# Reading a Binder Interface, Substitution by Substitution

The target is an SRPBCC family protein; the sequence shown may be one domain of it.

Target sequence: MSEYKASRAMAAPPGQVFDEASDPRTMERWLPRELHIEAQRPPAVTVSHGPDAERERALLRVERDRLRLEWGTRDSGRYAGWLQVTGGASGTSEVTVHLAFSDPATAPPAWQVETELRQSLDRLADQVRLRTRHPA

Starting minibinder sequence: SDKRFSIALNKLRELVEEGKIPESMFEFLDVMAEWAREDGLEGFFFNVAKQAMESYGLSEEYEKLKKKLEKV

In silico complex, binder last:
């Protein structure tokens, strides 16, 4: 089993950042590994790894009172993920994402996972900035 | 290995009954355990369970569970 973690500061309050991260309509825009969420029957969801990929079963858990998001995929024993939002300086937040892969032999190379995590946090930060300019 | 899953799930159910984790967390972990048992991914499940328990401040409870599982 291999594990990866990344963190990034966000220029918005923790609740606002978490609401953006956990919105099922926009969540796939930031999720690592191009995960597309197609159906939700909590805790179960149906996901795919691209527009033409086969659907697979996954779990998604949203804990707004704790600003924590948890997910896991089943097929091929791929990975589990956690997102945690914490408060920073007034009006700011820190987001931490953690991935665990069940089998290092089938996991992507470490450099690729680390790159994808950083890019995912960058996309979330962009979504937070966009939401701040155009509040719903 | 089925015994180790049963011991872990029984402990998690006890924690729900004690109000230390919500039922929704147990439901999540129960499905993860089912998939892990069928797929032969015991170590992966216990890492997920560890992370979940630590997020509720139950690190000591997890270490006790881990020690119990080492005897099985």
């Amino acid at each position: 089993m291999s594990e990866y973690k990344a963190s990034r500061a966000m220029a918005a309050p923790p609740g606002q950042v978490f609401d953006e991260a956990s919105d099922p309509r926009t969540m796939e825009r930031w999720l690592p590994r191009e995960l597309h969420i197609e159906a939700q029957r909590p805790p179960a969801v149906t996901v795919s790894h691209g527009p033409d990929a086969e659907r697979e079963r996954a779990l998604l858990r949203v804990e707004r009172d704790r600003l924590r998001l948890e997910w896991g995929t089943r097929d091929s024993g791929r990975y589990a993920g956690w997102l945690q939002v914490t408060g920073g300086a007034s009006g700011t937040s820190e987001v931490t994402v953690h991935l665990a892969f069940s089998d290092p032999a089938t996991a992507p190379p470490a450099w690729q996972v680390e790159t994808e995590l950083r890019q995912s946090l960058d996309r979330l930060a962009d979504q937070v900035r966009l939401r701040t300019r155009h509040p719903a | 290995s089925d015994k180790r899953f049963s011991i872990a799930l029984n402990k998690l159910r006890e924690l729900v009954e004690e109000g230390k984790i919500p039922e929704s967390m147990f439901e999540f972990l129960d499905v993860m355990a089912e998939w892990a048992r069928e797929d032969g991914l015991e170590g992966f499940f216990f890492n997920v369970a560890k992370q979940a328990m630590e997020s509720y401040g139950l690190s000591e409870e997890y270490e006790k569970l881990k020690k119990k599982l080492e005897k099985v």

Every structure and every binding outcome described here was computed by a model that predicts structures; none was measured in a laboratory.

## Helix 3 and the loop before it, near A80 and S102

Q: The first template is the starting design. F44 and N47 both sit on the binder's helix 3. F44 rests against the target's Y79, A80, A100, F101 and S102, while N47 lies on the target's M1. The design F44H/N47S puts a histidine and a serine there. How does the interface respond?

A: The modelled interaction gets much weaker, and the template stays as it is. The model finds no placement it trusts, so no new contacts can be read. A likely reason is that histidine is more polar than phenylalanine and suits the largely greasy surface around A80, A100 and F101 less well. N47S changes at the same time, so the blame can't be assigned.

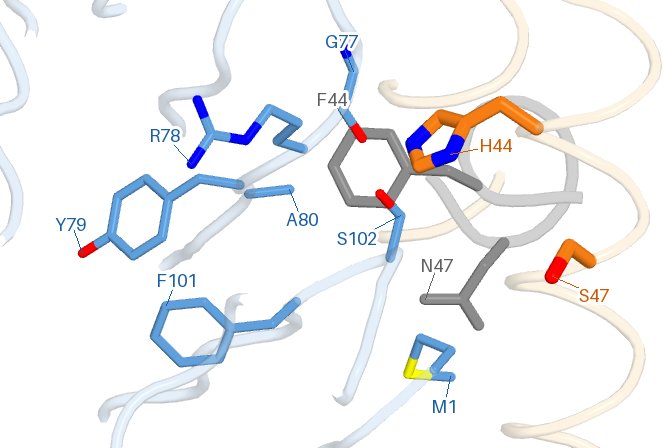
Close-up of F44H/N47S near the target's M1, Y79, A80, F101 and S102, with the old side chains in gray, the new ones in orange and the target's residues in blue. Here and below, any dashes link polar atoms that lie close in one sampled model; the discussion ignores those that don't recur across predictions.

Q: E38, on helix 2, forms a salt bridge with the target's R74. L41, in the loop that follows, touches the target's S102. In the design E38F/L41F, both become phenylalanine. Is more aromatic surface a fair exchange for a charge?

A: This pair is predicted to be strongly deleterious, so E38 and L41 remain. Again no dependable pose emerges. Phenylalanine carries no charge to pair with R74, which probably costs something at position 38, though the share due to L41F is unknown.

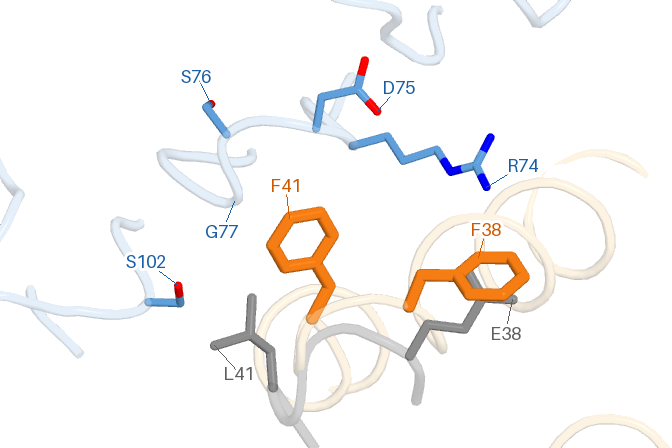
Close-up of E38F/L41F, with the target's R74 and S102 among the residues drawn.

Q: W35, on helix 2, spreads over the target's R57, A58, L59 and R74. The design W35Y/N47S gives it a smaller aromatic ring and also trades N47, which lies on the target's M1, for serine. Can tyrosine stand in for tryptophan?

A: The predicted effect is strongly negative, and the template is unchanged. The new side chains have no reliable position. Tyrosine is aromatic but smaller than tryptophan, so it may cover less of this surface. That remains a guess, because N47S is present here too.

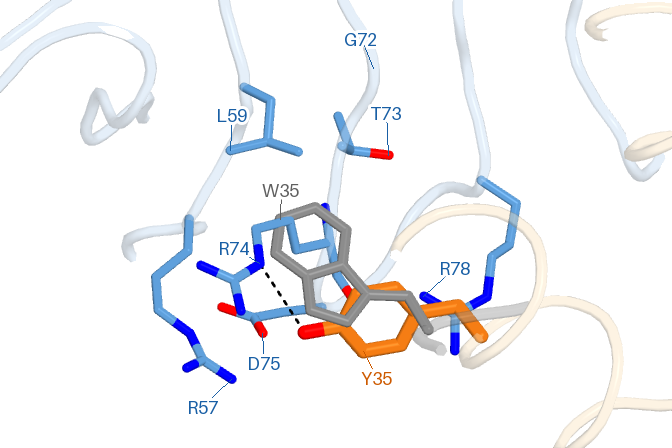
Close-up of W35Y beside the target's R57, L59, T73 and R74.

Q: V48, on helix 3, only grazes the target's A80. The design V48M makes this single substitution, giving a longer, flexible and still greasy side chain. What does the extra length do?

A: The modelled interaction gets stronger, and M48 joins the template. M48 now rests firmly against A80, which fits a longer nonpolar side chain meeting a small nonpolar residue. Nearby, F44 gains contact with the target's M1, N47 hydrogen-bonds to E3 and Q51 reaches H98, while Y56 gives up its hydrogen bond to R61. Since V48M is the only change, the gain belongs to it.

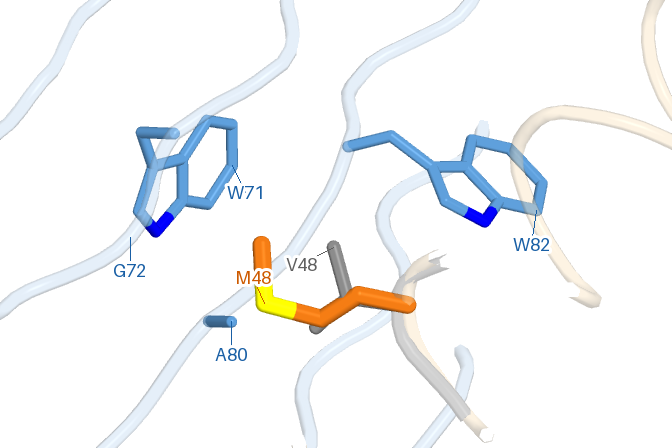
Close-up of V48M, with the target's W71, G72, A80 and W82 drawn.

## The polar strip around R61 and R66

Q: Three positions change in the design M25S/V31I/Y56F. On helix 2, M25 lies on the target's R61 and V31 on its L59. On helix 3, Y56 rests against the target's R66 and hydrogen-bonds to E63 and R66. What happens when M25 turns small and polar, V31 grows slightly and Y56 loses its hydroxyl?

A: Binding is predicted to be much weaker, and none of the three is kept. This time the contacts can be read: S25 hydrogen-bonds to E70, I31 still touches L59, and F56 lies on R66 and R68 without any hydrogen bond. The missing hydroxyl is a plausible cause, but the three changes are not separated.

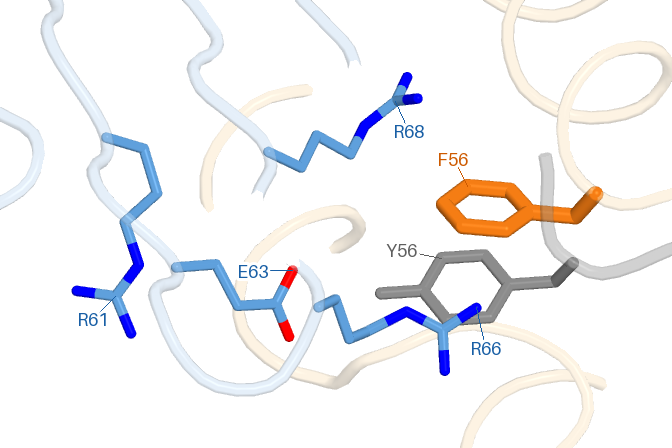
Close-up of Y56F near the target's R61, E63, R66 and R68.

Q: The design M25G/V31E/S55D returns to M25 and V31, which touch the target's R61 and L59. It also alters S55 on helix 3, whose backbone and side chain both hydrogen-bond to the target's R66 and which leans on R68. Might an acid at position 55 please the two arginines?

A: The predicted effect is strongly negative, so the template stands. No trustworthy pose is found. One likely problem is V31E, which sets a charged side chain against the nonpolar L59. Whatever S55D might offer R66 can't be judged in this company.

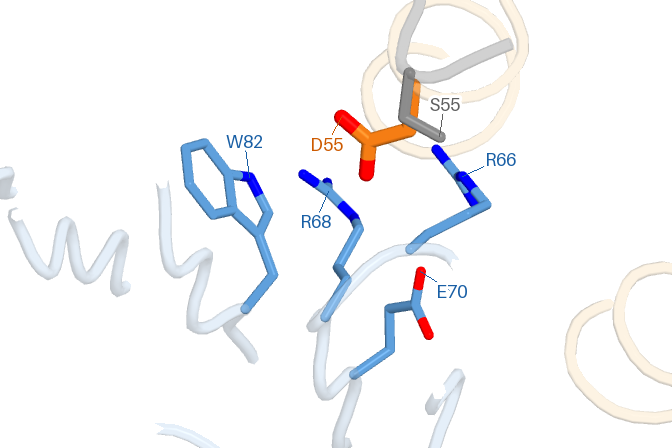
Close-up of S55D laid onto the template's pose, near the target's R66, R68, E70 and W82.

Q: In the current template W35 covers the target's R57, A58, L59, T73 and R74, and Y56 keeps its hydrogen bonds to E63 and R66. The design W35Q/Y56H makes one of these positions polar and gives the other a smaller ring. Can polar groups do the work of the two large aromatics?

A: The modelled interaction gets far weaker, and W35 and Y56 both stay. The complex has no confident arrangement to inspect. Glutamine lacks the broad aromatic surface of tryptophan, a likely loss over so wide a patch, but Y56H may contribute as much.

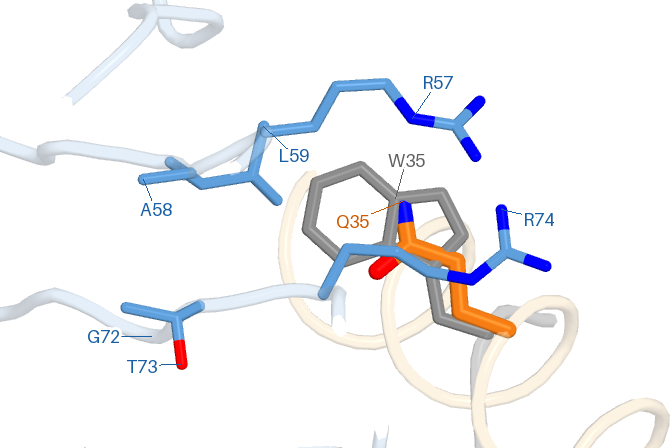
Close-up of W35Q laid onto the template's pose, with the target's R57, A58, L59, T73 and R74 drawn.

Q: F28, on helix 2, touches the target's L59, R61, E70 and W71. The design F28L keeps a greasy side chain there but removes the ring, and nothing else changes. Does being greasy suffice?

A: F28L is predicted to be strongly deleterious, and F28 remains. The model offers no pose worth reading. Because the substitution stands alone, the loss is its own. The likely reason is the missing aromatic ring, which can interact favourably with both W71 and the positive charge of R61.

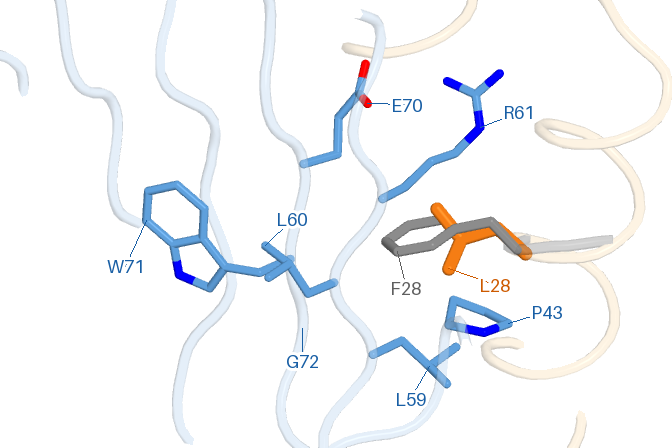
Close-up of F28L laid onto the template's pose, near the target's L59, R61, E70 and W71.

Q: The design V31L/Y56D lengthens V31, which lies on the target's L59, and turns Y56, the hydrogen-bonding partner of E63 and R66, into an acid. Could a negative charge next to R66 replace the tyrosine?

A: Once more the predicted loss is large, and the template does not move. No firm contacts can be listed. Aspartate could attract R66, but it sits by the acidic E63 as well and has no ring, which may be why it fails to replace tyrosine. V31L clouds the reading.

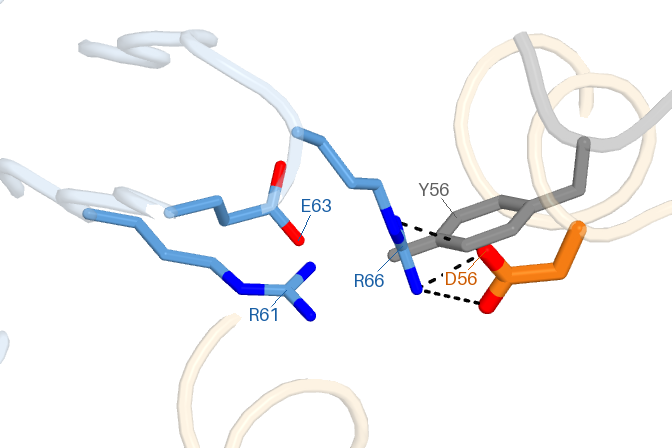
Close-up of Y56D with the target's R61, E63 and R66.

Q: S55 hydrogen-bonds to the target's R66 through both its backbone and its side chain, and also touches R68. The design S55Q changes only this residue, to a longer one that is still polar and uncharged. Is polarity enough?

A: It appears not to be: the modelled interaction gets much weaker, and S55 stays. No reliable pose remains. As glutamine can still hydrogen-bond, its greater size is the likelier trouble, and here there is no second change to share the blame.

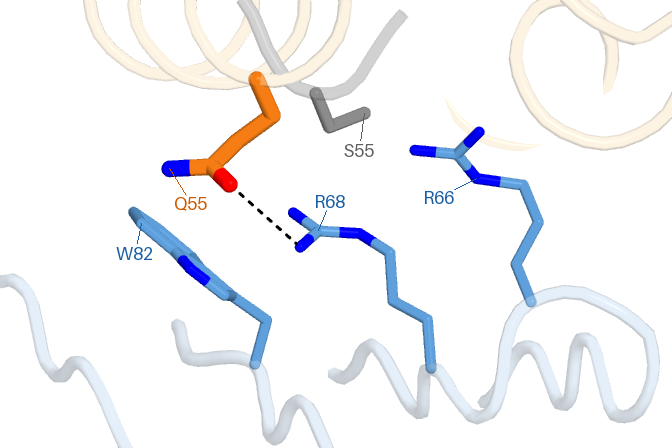
Close-up of S55Q beside the target's R66, R68 and W82.

## Helix 2 across L59 and R61

Q: S24 begins the contacts of helix 2, hydrogen-bonding to the target's R61 with its backbone and its side chain. W35, farther along, covers R57, A58, L59, T73 and R74. What does the design S24M/W35V do to the two ends of this helix?

A: It is predicted to be strongly deleterious, and neither change is carried forward. The new contacts can't be determined. Methionine's side chain can't replace the hydrogen bond that serine's makes, and valine is far smaller than tryptophan. Either could be the cause.

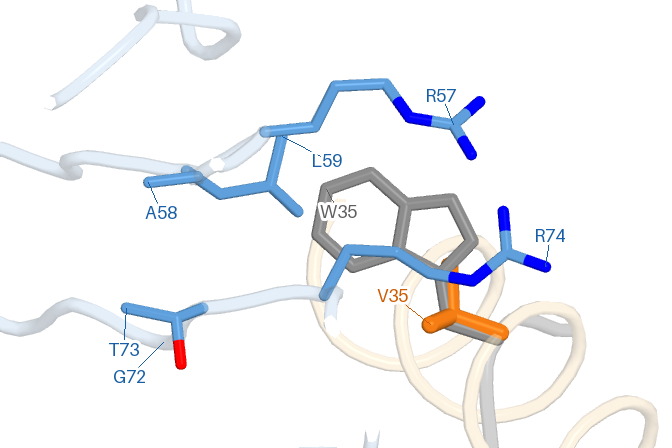
Close-up of W35V laid onto the template's pose, near the target's R57, A58, L59, T73 and R74.

Q: M32, on helix 2, touches the target's L59 and G72, and M48, on helix 3, rests on A80. The design M32K/M48L gives the first a positive charge and the second a different greasy shape. Which matters more?

A: The pair can't tell us. Its predicted effect is strongly negative, the template keeps both methionines, and no dependable pose appears. The charge is the more obvious suspect, since lysine is a poor match for nonpolar L59 on a surface already rich in arginine.

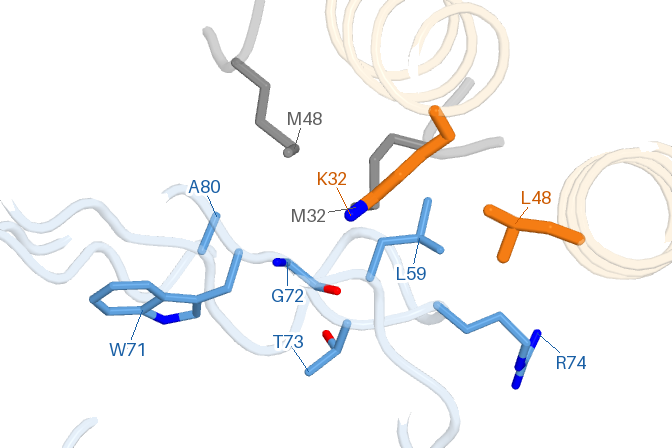
Close-up of M32K/M48L, with the target's L59, G72 and A80 among the residues drawn.

Q: The design M25F/F28W enlarges two neighbours on helix 2. M25 lies on the target's R61, and F28 on L59, R61, E70 and W71. Does more aromatic bulk strengthen this end of the helix?

A: The modelled interaction gets much weaker instead, and M25 and F28 are retained. The binder shifts on the target. F25 still touches R61, but W28 reaches only L59 and R61, no longer E70 or W71. S24 loses its backbone hydrogen bond to R61, and L41 leaves S102, although E38 gains a salt bridge with R57. The added bulk probably fits poorly, but which ring is at fault is unclear.

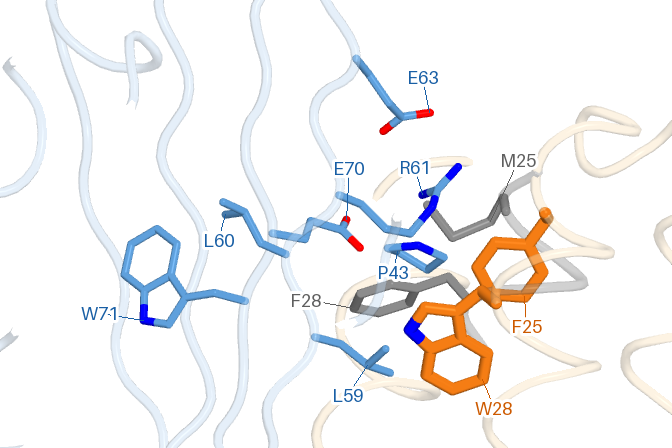
Close-up of M25F/F28W near the target's L59, R61, E70 and W71.

Q: M25 touches the target's R61, with the acidic E70 nearby. The design M25R changes this residue alone, to a long, positively charged one. Which neighbour has the greater say?

A: M25R is predicted to be strongly deleterious, so M25 stays. There is no settled pose to examine. Repulsion between the new arginine and R61 is a reasonable explanation, one that E70 evidently does not offset in the model.

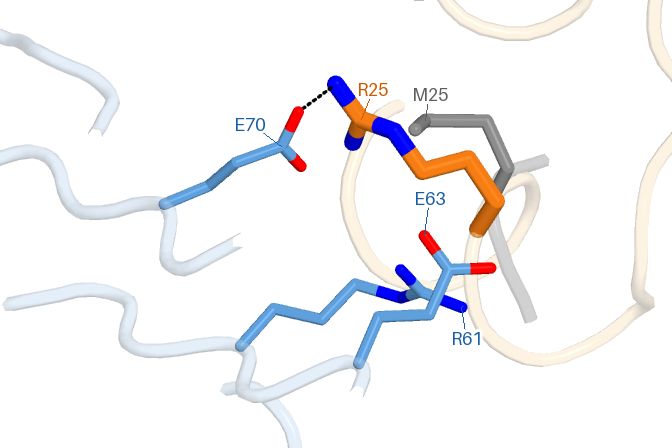
Close-up of M25R with the target's R61, E63 and E70.

Q: Y56 hydrogen-bonds to the target's E63 and R66 and rests on R66. In the design Y56L, the sole substitution removes both the ring and the hydroxyl. How much does the tyrosine matter?

A: A great deal, by this prediction: the interaction weakens sharply, and Y56 is kept. The model gives no clear view of L56. Leucine can't form the hydrogen bonds that tyrosine makes to E63 and R66, and that is the probable reason.

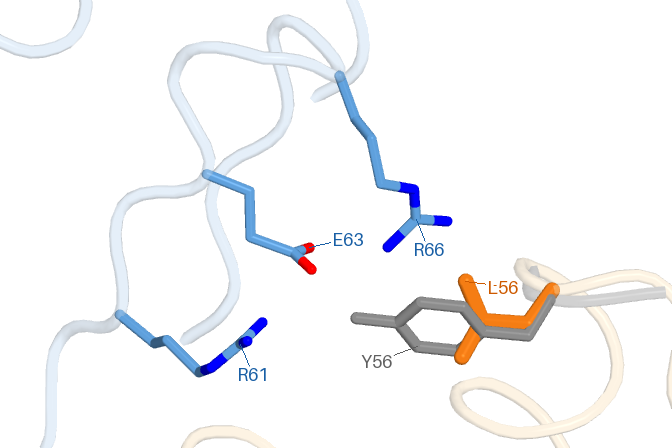
Close-up of Y56L laid onto the template's pose, near the target's R61, E63 and R66.

## Position 25 and the face of helix 3

Q: The design M25Q/N47Y makes M25, which lies on the target's R61, polar but uncharged. It also turns N47, which touches M1 and hydrogen-bonds to E3, into a large aromatic. What becomes of the two sites?

A: The predicted effect is positive, and Q25 and Y47 enter the template together. Q25 hydrogen-bonds to both R61 and E70 while still touching R61. Y47 spreads over M1, E3, A80, H98 and A100 and hydrogen-bonds to H98. M32 loses G72, and Q51 loses H98. An uncharged polar group can serve a basic and an acidic neighbour at once, which may help at position 25, but the gain belongs to the pair.

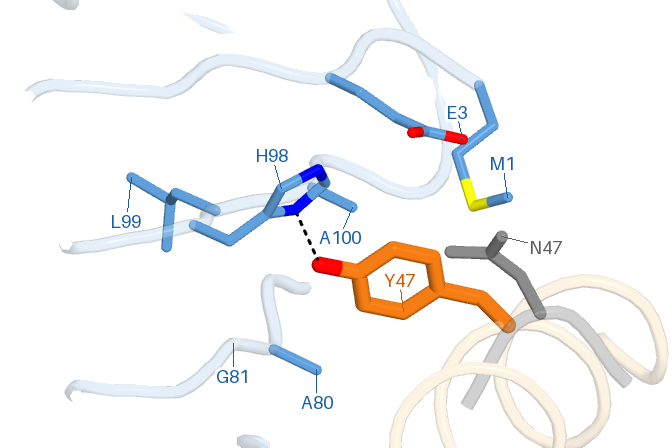
Close-up of N47Y with the target's M1, E3, A80, H98 and A100.

Q: In the design K3E/M48I/K64E, two lysines, on helices 1 and 4, become acidic; neither has a steady contact with the target. On helix 3, M48, which touches the target's E70, A80 and G81, becomes a branched isoleucine. Can residues away from the interface count?

A: Together the three are predicted to be beneficial, and all are carried forward. I48 keeps only A80, and E3 and E64 still touch nothing steadily. Elsewhere M32 regains G72, the backbone of W35 hydrogen-bonds to R78, and F44 regains M1, while Y47 loses H98. The contacts don't show which change helps. Fewer positive charges on the binder may suit an arginine-rich target face.

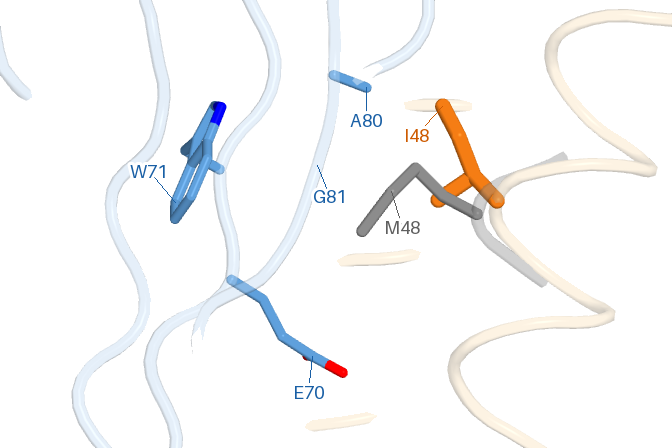
Close-up of M48I near the target's E70, W71, A80 and G81.

Q: I48 now rests on the target's A80, and A52, one turn along helix 3, only grazes E70. The design I48Y/A52R enlarges both, the second with a charge opposite to that of E70. Is there room?

A: Probably not, since the modelled interaction gets much weaker and the template keeps I48 and A52. No confident pose shows where the new side chains go. Crowding is the simplest inference, though the two substitutions can't be told apart.

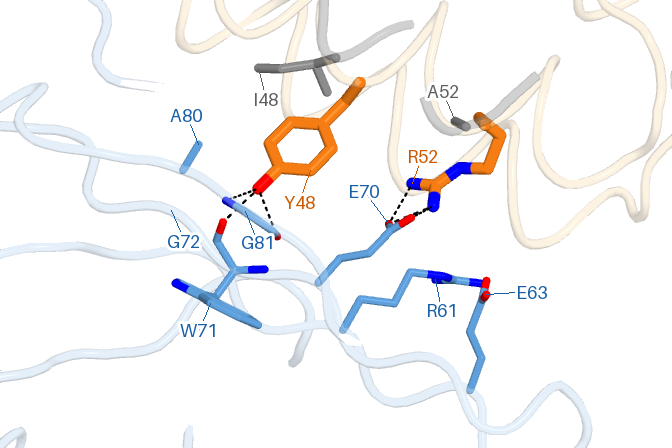
Close-up of I48Y/A52R with the target's E70, W71, A80 and G81 among the residues drawn.

## The best design and what this target wants

The best design is the K3E/M48I/K64E template, which also carries M25Q and N47Y. Its predicted interaction is much stronger than that of the starting design.

Final binder sequence: SDERFSIALNKLRELVEEGKIPESQFEFLDVMAEWAREDGLEGFFFYIAKQAMESYGLSEEYEELKKKLEKV

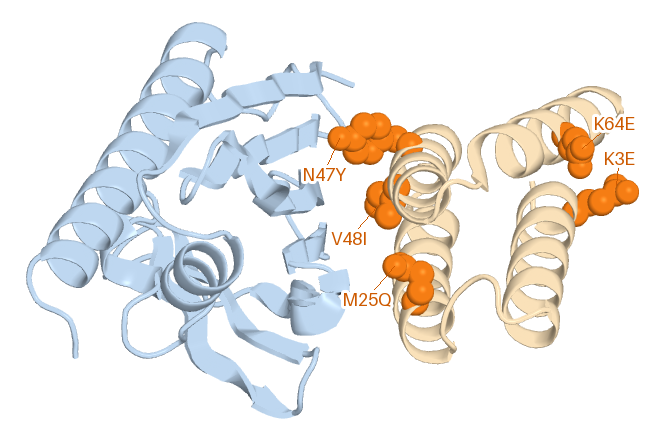
The whole final complex, with the target in pale blue, the binder in pale orange and the side chains that differ from the start as orange spheres.

The predictions favor a binder that lays two helices on this target, each with its own chemistry. On helix 2, F28 and W35 call for aromatic side chains. Leucine alone fails at 28, and tryptophan there fails alongside M25F; at 35, tyrosine, glutamine and valine all fail, though always with a partner change. V31 and M32 face L59 and are best left greasy and unchanged, a lesson drawn only from combined designs. E38 and D39 supply acids to R74; D39 is never varied, and E38 only together with L41.

Position 25, between R61 and E70, seems to want an uncharged polar side chain long enough to reach both. Glutamine does well there, with N47Y, whereas arginine alone does badly.

On helix 3, S55 should stay small and Y56 should stay tyrosine, since S55Q and Y56L each fail alone. F44 fills a greasy site and is best kept aromatic, with some doubt because its only replacement comes with N47S. Position 47 appears to welcome a large aromatic. Position 48 favors a medium-sized greasy side chain against A80: methionine beats valine outright, and isoleucine succeeds within a group.

What to avoid, on these predictions, is added positive charge near the arginines, lost aromatic surface at 28 and 35, and extra bulk where the fit is already close.